Researcher: The target is a glutaredoxin family protein from Thalassolituus: MQRILILLIAAGAAYYVLNPSSSGTTPSAASGRVYIEPGAYRNVQVELYATDWCPYCKQARAFMDKEGISYIEYNVEQDVAALQRQKALLGEKYNPSKANVPFFVANGHTKKGYSEARFIKFLQIAAAAPK

The starting design is an 89-residue minibinder: DINFSSEMLFAIRMELKEIREDPSIVEDNRDEYIDAIKYLIKELLKKRRELKRKIKKSDDFDDKQQYENERAEVSSTIDLARDVLKKLN

In silico complex, binder last:
């Protein structure tokens, strides 16, 4: 018990992670159906918030590389500003008890989690209704 | 039973990385840190076995994905803990 307490005390030090207030932007909801060319989702630029150990981040990278989708990746364990942006964008959906990766931002839309089918749908929405 | 939240595992890995970069920070308590890391690995292996069972039992895609993420984070922490233990021994 005492041995694990040494490591748990260090875990308490991680609570000094910054919690800056950031203004949430609530863009107006665009209504209306927009025709999307097949494959137009490949032109959407993606921000990926990830870690090195994240298996679904690896799948997302592989998909985006294969499809030629442009992305910028932030490692939230090495980039404090990126972690703060992720927390601000997720708001109450941020769960410190669980992994919050992969997390995607594209054209003002956000998504937590990855499957190929759901990611394609996310990109299609982002292409059709930029915020 | 130890509840290994993602936040706790991250803090543990940050400390382990600090020790790996500069082992002298634990010099005065080397044996205590060695014992603590061994205990940590034991508990993490227990958690990983639990997660393996949960992954196998999960019918829900989102639950299974979450458990697989947790297992990967636990495994990363085990690997780092083993590296540090090797450096201190």
């Amino acid at each position: 018990m005492q041995r694990i307490l040494i490591l748990l005390i260090a875990a308490g030090a991680a609570y000094y992670v910054l919690n800056p207030s950031s203004s949430g932007t609530t863009p107006s909801a665009a209504s209306g159906r927009v025709y999307i060319e097949p494959g137009a989702y490949r032109n959407v630029q993606v921000e990926l918030y990830a870690t090195d150990w994240c298996p679904y981040c690896k799948q997302a990278r592989a998909f985006m590389d294969k499809e030629g989708i442009s992305y910028i990746e932030y490692n939230v364990e090495q980039d404090v500003a990126a972690l703060q942006r992720q927390k601000a964008l997720l708001g109450e959906k941020y769960n410190p008890s669980k992994a919050n990766v992969p997390f995607f931002v594209a054209n003002g839309h956000t998504k937590k989690g990855y499957s190929e089918a759901r990611f394609i749908k996310f990109l299609q929405i982002a292409a059709a209704a930029p915020k | 039973d130890i509840n290994f939240s993602s936040e706790m595992l991250f803090a543990i890995r940050m400390e382990l990385k600090e020790i790996r970069e500069d082992p002298s920070i634990v010099e005065d308590n080397r044996d205590e840190y060695i014992d603590a890391i061994k205990y940590l690995i034991k508990e993490l292996l227990k958690k990983r076995r639990e997660l393996k069972r949960k992954i196998k039992k999960s019918d829900d895609f989102d639950d299974k994905q979450q458990y697989e993420n947790e297992r990967a984070e636990v495994s990363s922490t085990i690997d780092l803990a083993r590296d540090v233990l090797k450096k201190l021994n």

Where do they meet?

Modeller: The binder's first two helices lie against the target's N-terminal helix, around R3, I4, L7 and L8. Its first helix also reaches target E77 and the loop beginning at P96, while its third crosses target W53, P55 and Y56, that same loop, and Y114 to R118. However plausible they look, all the structures and binding effects here are computed, not measured. Each mutant is compared with the parent sequence, meaning the best design so far.

Researcher: Relative to the parent sequence, would L40Y be expected to raise or lower binding?

Modeller: Neither; predicted binding is about the same, so the parent stays. In the binder's second helix, leucine rests against target I4, whereas tyrosine meets L8. One hydrophobic contact seems simply to replace another.

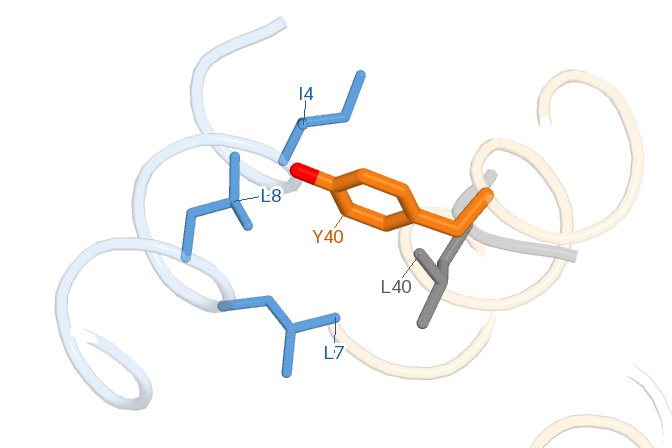
L40Y beside target I4, L7 and L8, with the old side chain gray, the new one orange and target residues blue. Each close-up shows one of several predicted models, with close polar atoms joined by dashes; the discussion ignores those that don't recur across predictions.

Researcher: Would you expect M8R to help this binder engage the target?

Modeller: No, modelled engagement seems unaffected, and M8 stays. This first-helix position moves from target L8 to A10 as the binder resettles. Binder E18 and Y33 gain polar bonds to target R3, perhaps offsetting the contacts that binder D35, A36 and Y39 lose.

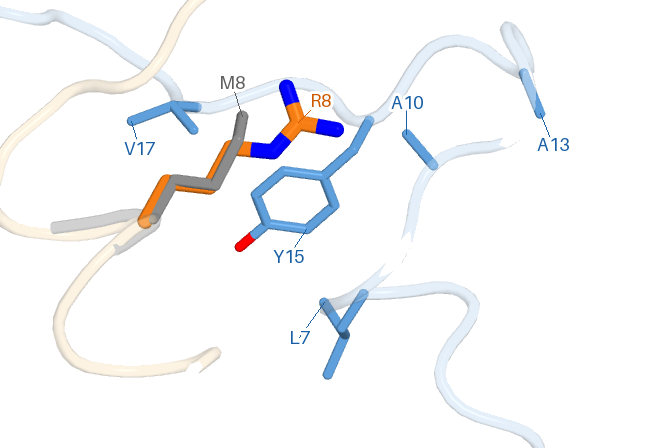
M8R near target L7, A10 and Y15, with the old binder laid onto the new pose.

Researcher: How does E7D/F10I/Y39K/E73P change predicted affinity?

Modeller: It probably lowers it greatly, and the mutant is dropped. In the parent, these positions contact target P96, E77, I4 and W53, respectively; the mutant has no reliable placement. Proline could disrupt the third helix, but no single substitution can be blamed.

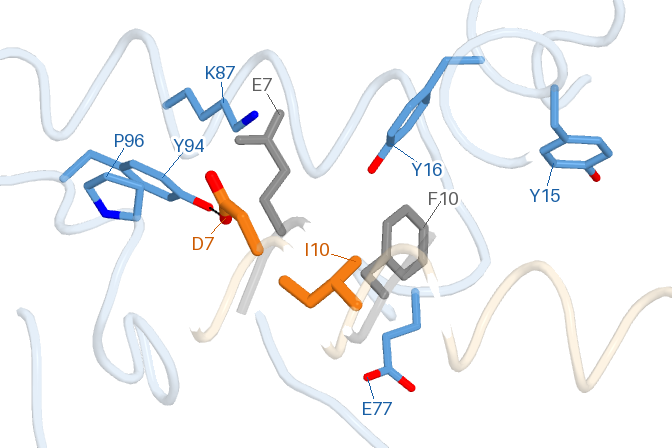
E7D and F10I with target Y16, E77, K87 and P96.

Researcher: Would Q65L help or hurt the interaction?

Modeller: Hurt, badly, in the prediction, so Q65 stays. This third-helix glutamine lies against target Y56 and hydrogen-bonds to the backbone of Y114. Leucine keeps the Y56 contact but has no polar group for that bond, and the binder moves. The hydrogen bond probably helps anchor this helix.

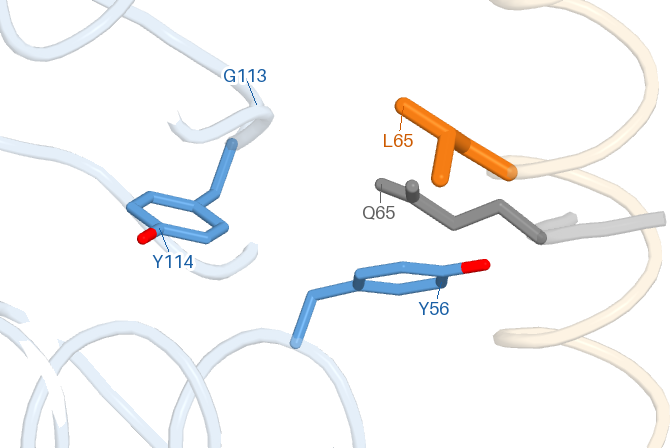
Q65L with target Y56, G113 and Y114.

Researcher: Would A11L be expected to raise or lower binding?

Modeller: Neither, most likely, and it isn't kept. Binder A11, in the first helix, touches the target's own A11. Leucine finds no consistent partner, and binder L40 loses target I4, which suggests these contacts contribute little.

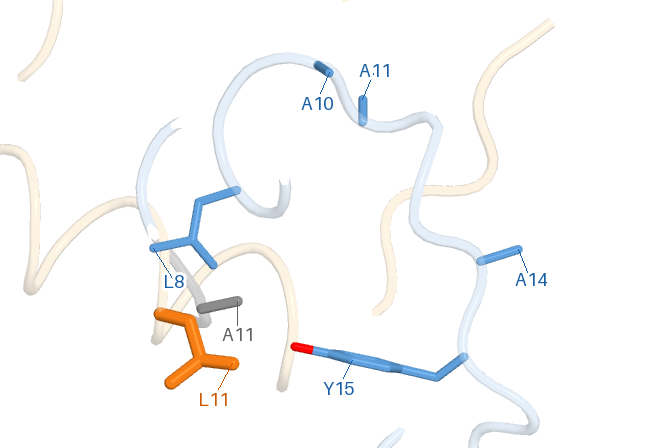
A11L near target L8, A10, A11 and Y15.

Researcher: Would you expect A11R/E15D/A36P/E70N to help engagement?

Modeller: No, it should hinder modelled engagement, so the parent stands. Binder R11 and N70 have no lasting contacts. Where E15 lies against target L7 and A10, the shorter aspartate only grazes L7, and position 36 moves from target R3 to L5 as the binder shifts. A looser hold on the N-terminal helix may be the cost.

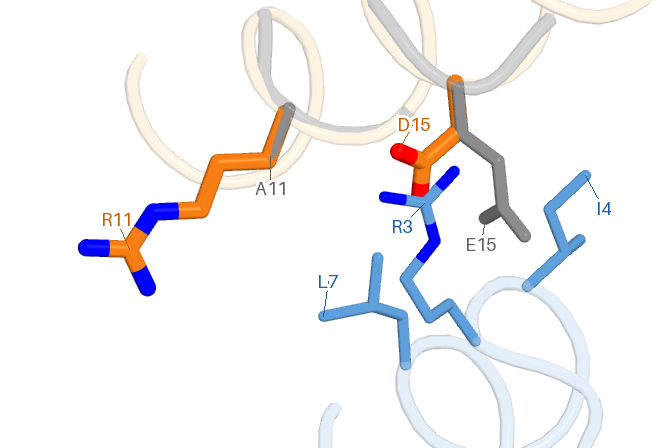
E15D and A11R near target R3, I4 and L7, with the old binder laid onto the new pose.

Researcher: How does A36W change predicted affinity?

Modeller: It probably leaves it unchanged, and A36 stays. The second-helix alanine touches target R3, while tryptophan settles against nothing. The binder repositions and its M8, D35 and Y39 lose contacts too, so this end of the interface appears forgiving.

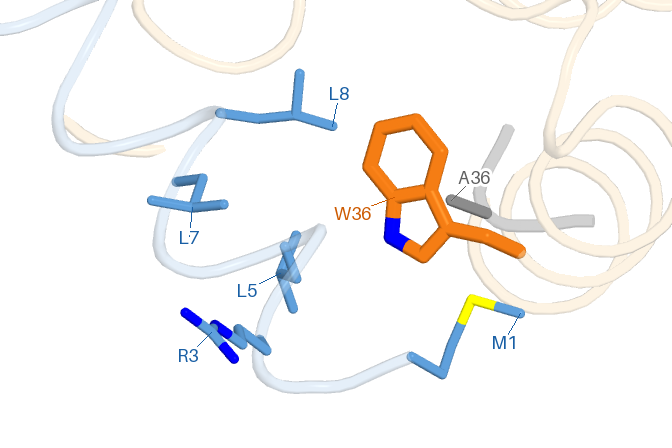
A36W near target M1, R3, L5 and L8.

Researcher: Would A36E/N69H/A72I/S76F help or hurt?

Modeller: Hurt, by prediction, and it is set aside. Binder E36 hydrogen-bonds to the backbone of target R3 and I4, and F76 keeps the W53 contact. H69 spreads over target W53 to Y56 but loses asparagine's bond to the V101 backbone, while I72 keeps P55 and loses W53. Binder E68 also lets go of target Y56, so the larger side chains may crowd the third helix.

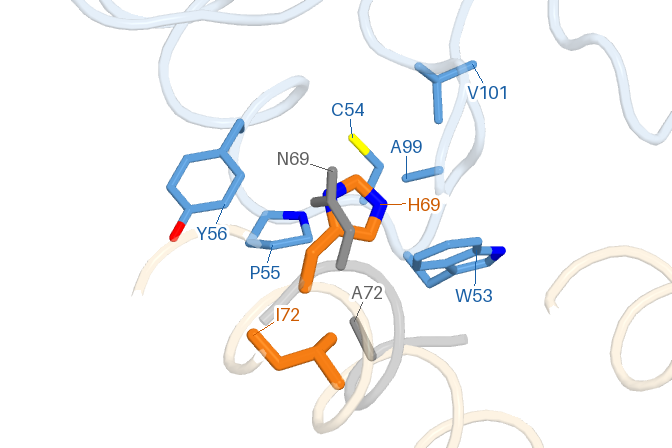
N69H and A72I with target W53, P55, Y56 and V101.

Researcher: Would R13L/E15N/D35E/E73M be expected to raise or lower binding?

Modeller: Lower it sharply, most likely, so the parent stays. No dependable complex emerges. In the parent, these positions meet target E77, L7 and A10, R3, and W53. Leucine cannot make R13's salt bridge to E77, a possible cause, though the substitutions aren't separated here.

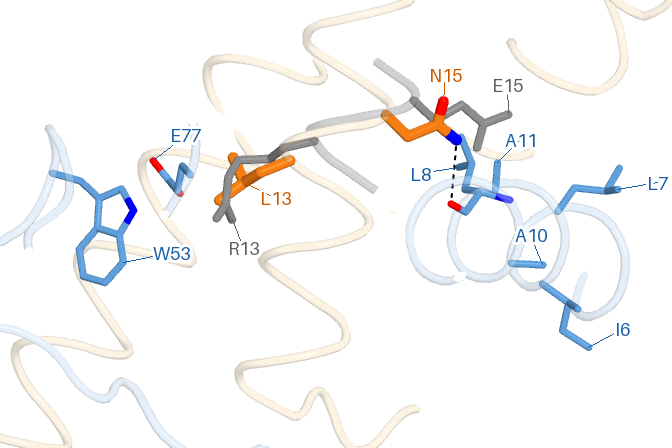
E15N and R13L with target L7, A10, W53 and E77.

Researcher: Would you expect E15N alone to help engagement?

Modeller: Yes, it is predicted to help, and this becomes the parent sequence. Glutamate lies against target L7 and A10; asparagine meets L8 and A11 and hydrogen-bonds to the L8 backbone. A neutral amide plausibly suits this hydrophobic stretch better than a charge. Evidently a useful substitution can hide within a poor combination.

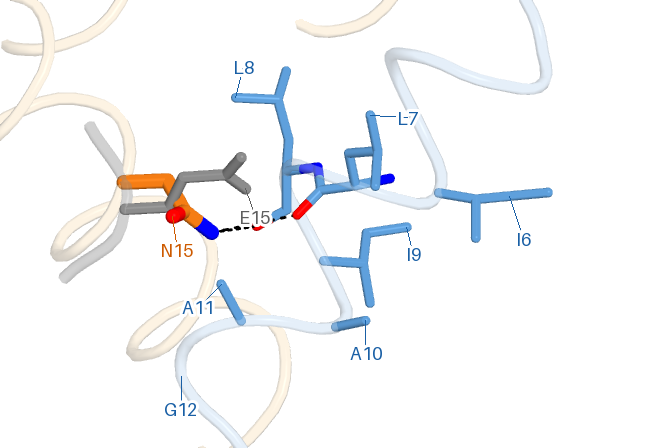
E15N with target L7, L8, A10 and A11.

Researcher: How does E32R/Y39H/D62E/Q65E change predicted affinity?

Modeller: It probably lowers it, and none is kept. Binder position 32 stays marginal, and H39 retains target M1 but loses L5. E62 preserves the salt bridge to target R118, and E65 the contacts with Y56 and Y114. So little changes that the contacts don't explain the decline.

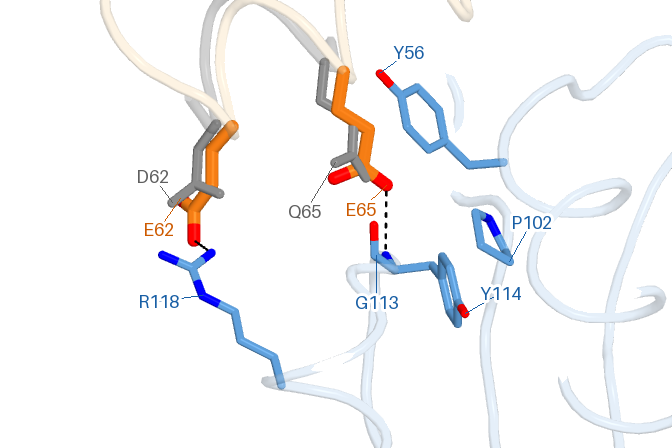
Q65E and D62E with target Y56, Y114 and R118.

Researcher: Would E70F help or hurt?

Modeller: Hurt, severely, in the model, so the parent is unchanged. The third-helix glutamate only brushes target K98, whereas phenylalanine presses against it, and binder S6 gains a backbone bond to target P96. Those gains don't account for the result, though removing an acid near a lysine might contribute.

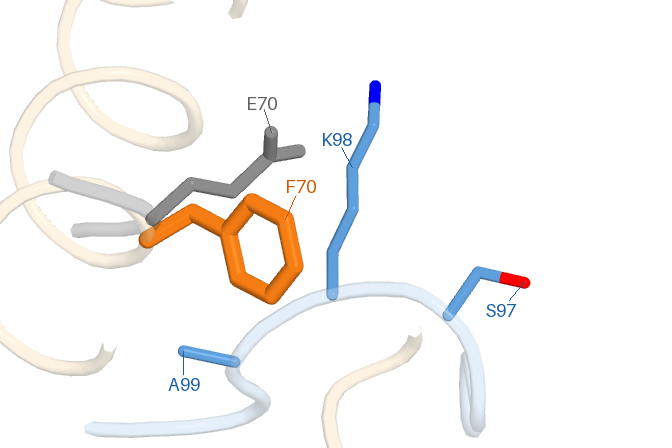
E70F with target S97, K98 and A99.

Researcher: Would E70R be expected to raise or lower binding?

Modeller: Lower it, most likely, and it is dropped too. Arginine only skims target S97, K98 and A99. Binder S6 gains hydrogen bonds to that loop, but binder F10 loses target Y15. A positive charge beside target K98 may be unfavorable.

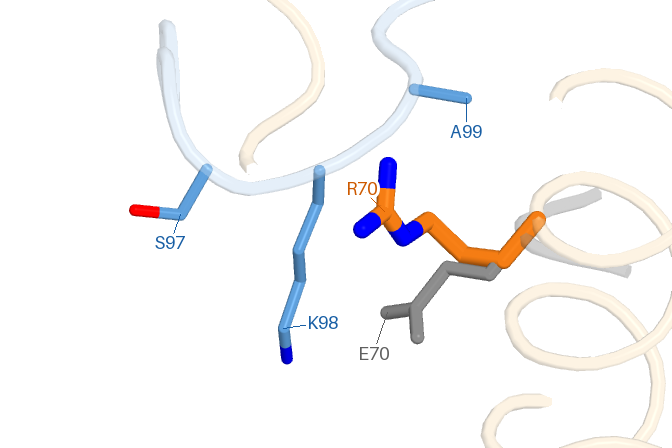
E70R with target S97, K98 and A99.

Researcher: Would you expect A72W to help engagement?

Modeller: No, it should greatly hinder modelled engagement, so A72 stays. Alanine tucks the third helix against target W53 and P55, and with tryptophan no credible arrangement is found. There is probably no room for so large a ring.

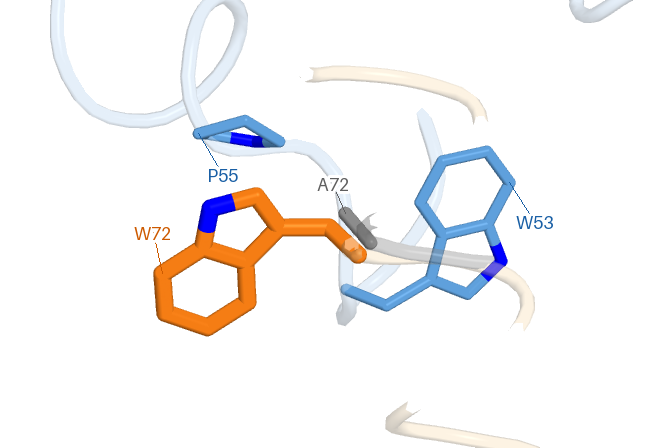
A72W with target W53 and P55.

Researcher: How does E73L change predicted affinity?

Modeller: It probably raises it, and the mutant becomes the parent sequence. Binder E73 lies against target W53 but close to the like charge of target E77. Leucine keeps the ring contact without that repulsion, which likely explains some of the gain. Binder S6 also adds hydrogen bonds to the backbone of target P96 and K98.

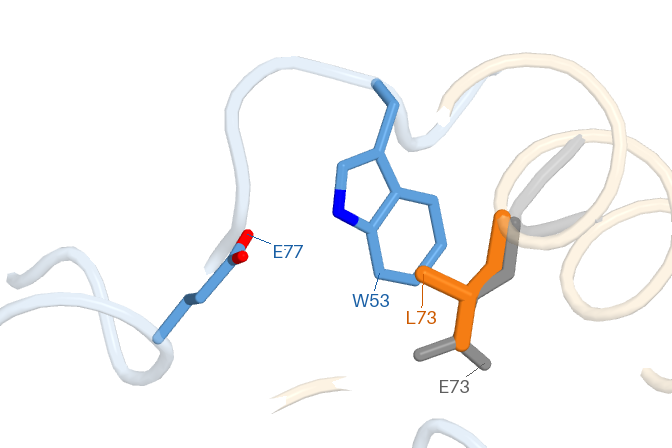
E73L with target W53 and E77.

Researcher: Would S5N/F10Y/R13L/Q66M help or hurt?

Modeller: Hurt, heavily, by prediction, and the parent stands. The mutant cannot be placed with confidence. In the parent, S5 and Q66 touch target S97 and K98, F10 sits among target Y16, W53 and E77, and R13 pairs with E77. R13L again accompanies a collapse, which is suggestive but doesn't isolate it.

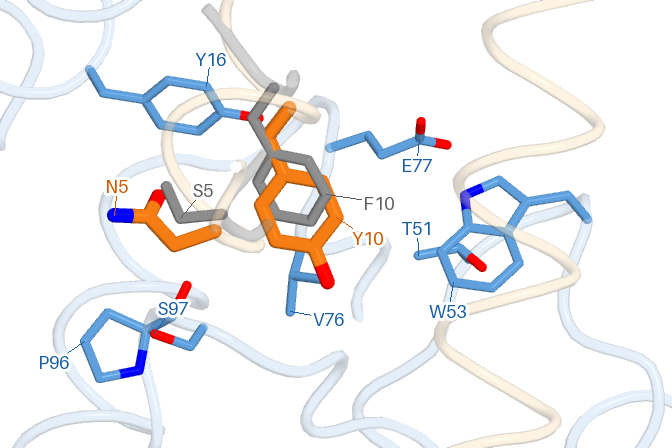
F10Y and S5N with target Y16, W53, E77 and S97.

Researcher: Would S5D/M14R/A36I/S76N be expected to raise or lower binding?

Modeller: Lower it, most likely, so none carries forward. Binder M14 nestles against target Y15 and Y16, whereas arginine just reaches E77. I36 loses alanine's contacts with target I4 and L8, D5 moves from target S97 to P96, and N76 stays on W53. Lost hydrophobic contact is one plausible cause.

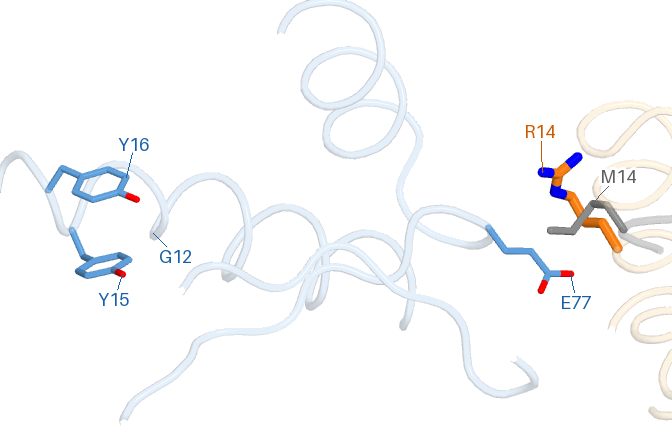
M14R with target Y15, Y16 and E77.

Researcher: Would you expect S5T/E18L/N69G/E70F to help engagement?

Modeller: Yes, it is predicted to help, giving a new parent sequence. Binder T5 moves from target S97 to P96, and L18 lies against target Y15, which glutamate hardly reaches. G69 gives up the bond to target V101, while F70 covers target S97 and K98. Binder D63 gains a salt bridge to K98, and Q66 a backbone bond to target A99. Since E70F alone fares badly in an earlier parent, context matters. Glycine may let the helix settle differently, but the credit belongs to the set.

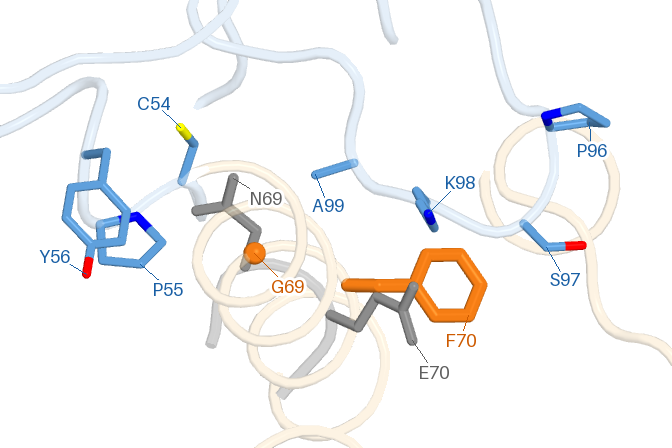
N69G and E70F with target P55, S97, K98 and A99.

Researcher: How does S6T/N29S/F70M/L73M change predicted affinity?

Modeller: It probably leaves it unchanged, so the parent stays. Binder T6 keeps the backbone bond to target P96 and adds a bond to K98, while loop position 29 remains out of contact. The methionines preserve the contacts with target S97, K98 and W53, suggesting that other hydrophobic side chains can serve there.

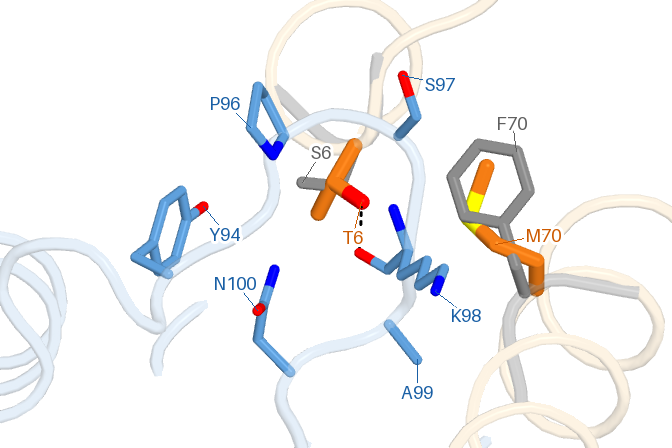
S6T and F70M with target P96, S97, K98 and A99.

Researcher: Which design is best overall?

Modeller: The one carrying S5T/E15N/E18L/N69G/E70F/E73L, predicted to bind far better than the start, with a confidently modelled interface: DINFTSEMLFAIRMNLKLIREDPSIVEDNRDEYIDAIKYLIKELLKKRRELKRKIKKSDDFDDKQQYEGFRALVSSTIDLARDVLKKLN

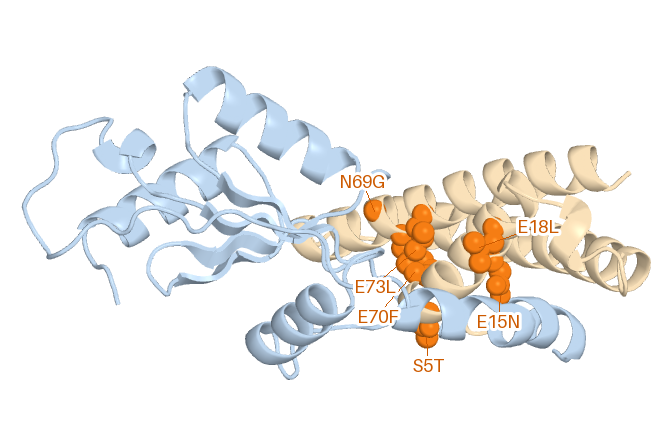
The whole final complex, target pale blue and binder pale orange, with side chains that differ from the start as orange spheres.

Researcher: What does this target want from a binder?

Modeller: The predictions favor a closely fitting third helix: glutamine at binder position 65 bonding to the target's Y114 backbone, a small residue at 72 against P55, and a hydrophobic one at 73 against W53. They also favor neutral asparagine at binder position 15, bonding to the backbone of the target's N-terminal helix.

Less directly, they support hydrophobic residues at binder 14 and 18 by target Y15, and complementary charges: binder R13 with target E77, D62 with R118, and D63 with K98. Binder positions 8, 11, 36 and 40 tolerate the single substitutions tried, without predicted gain.

They disfavor a large ring at binder 72, leucine at 65, arginine at 70 and an acid at 73. Phenylalanine at 70 is favored only with its accompanying substitutions, so judge it together with its neighbors.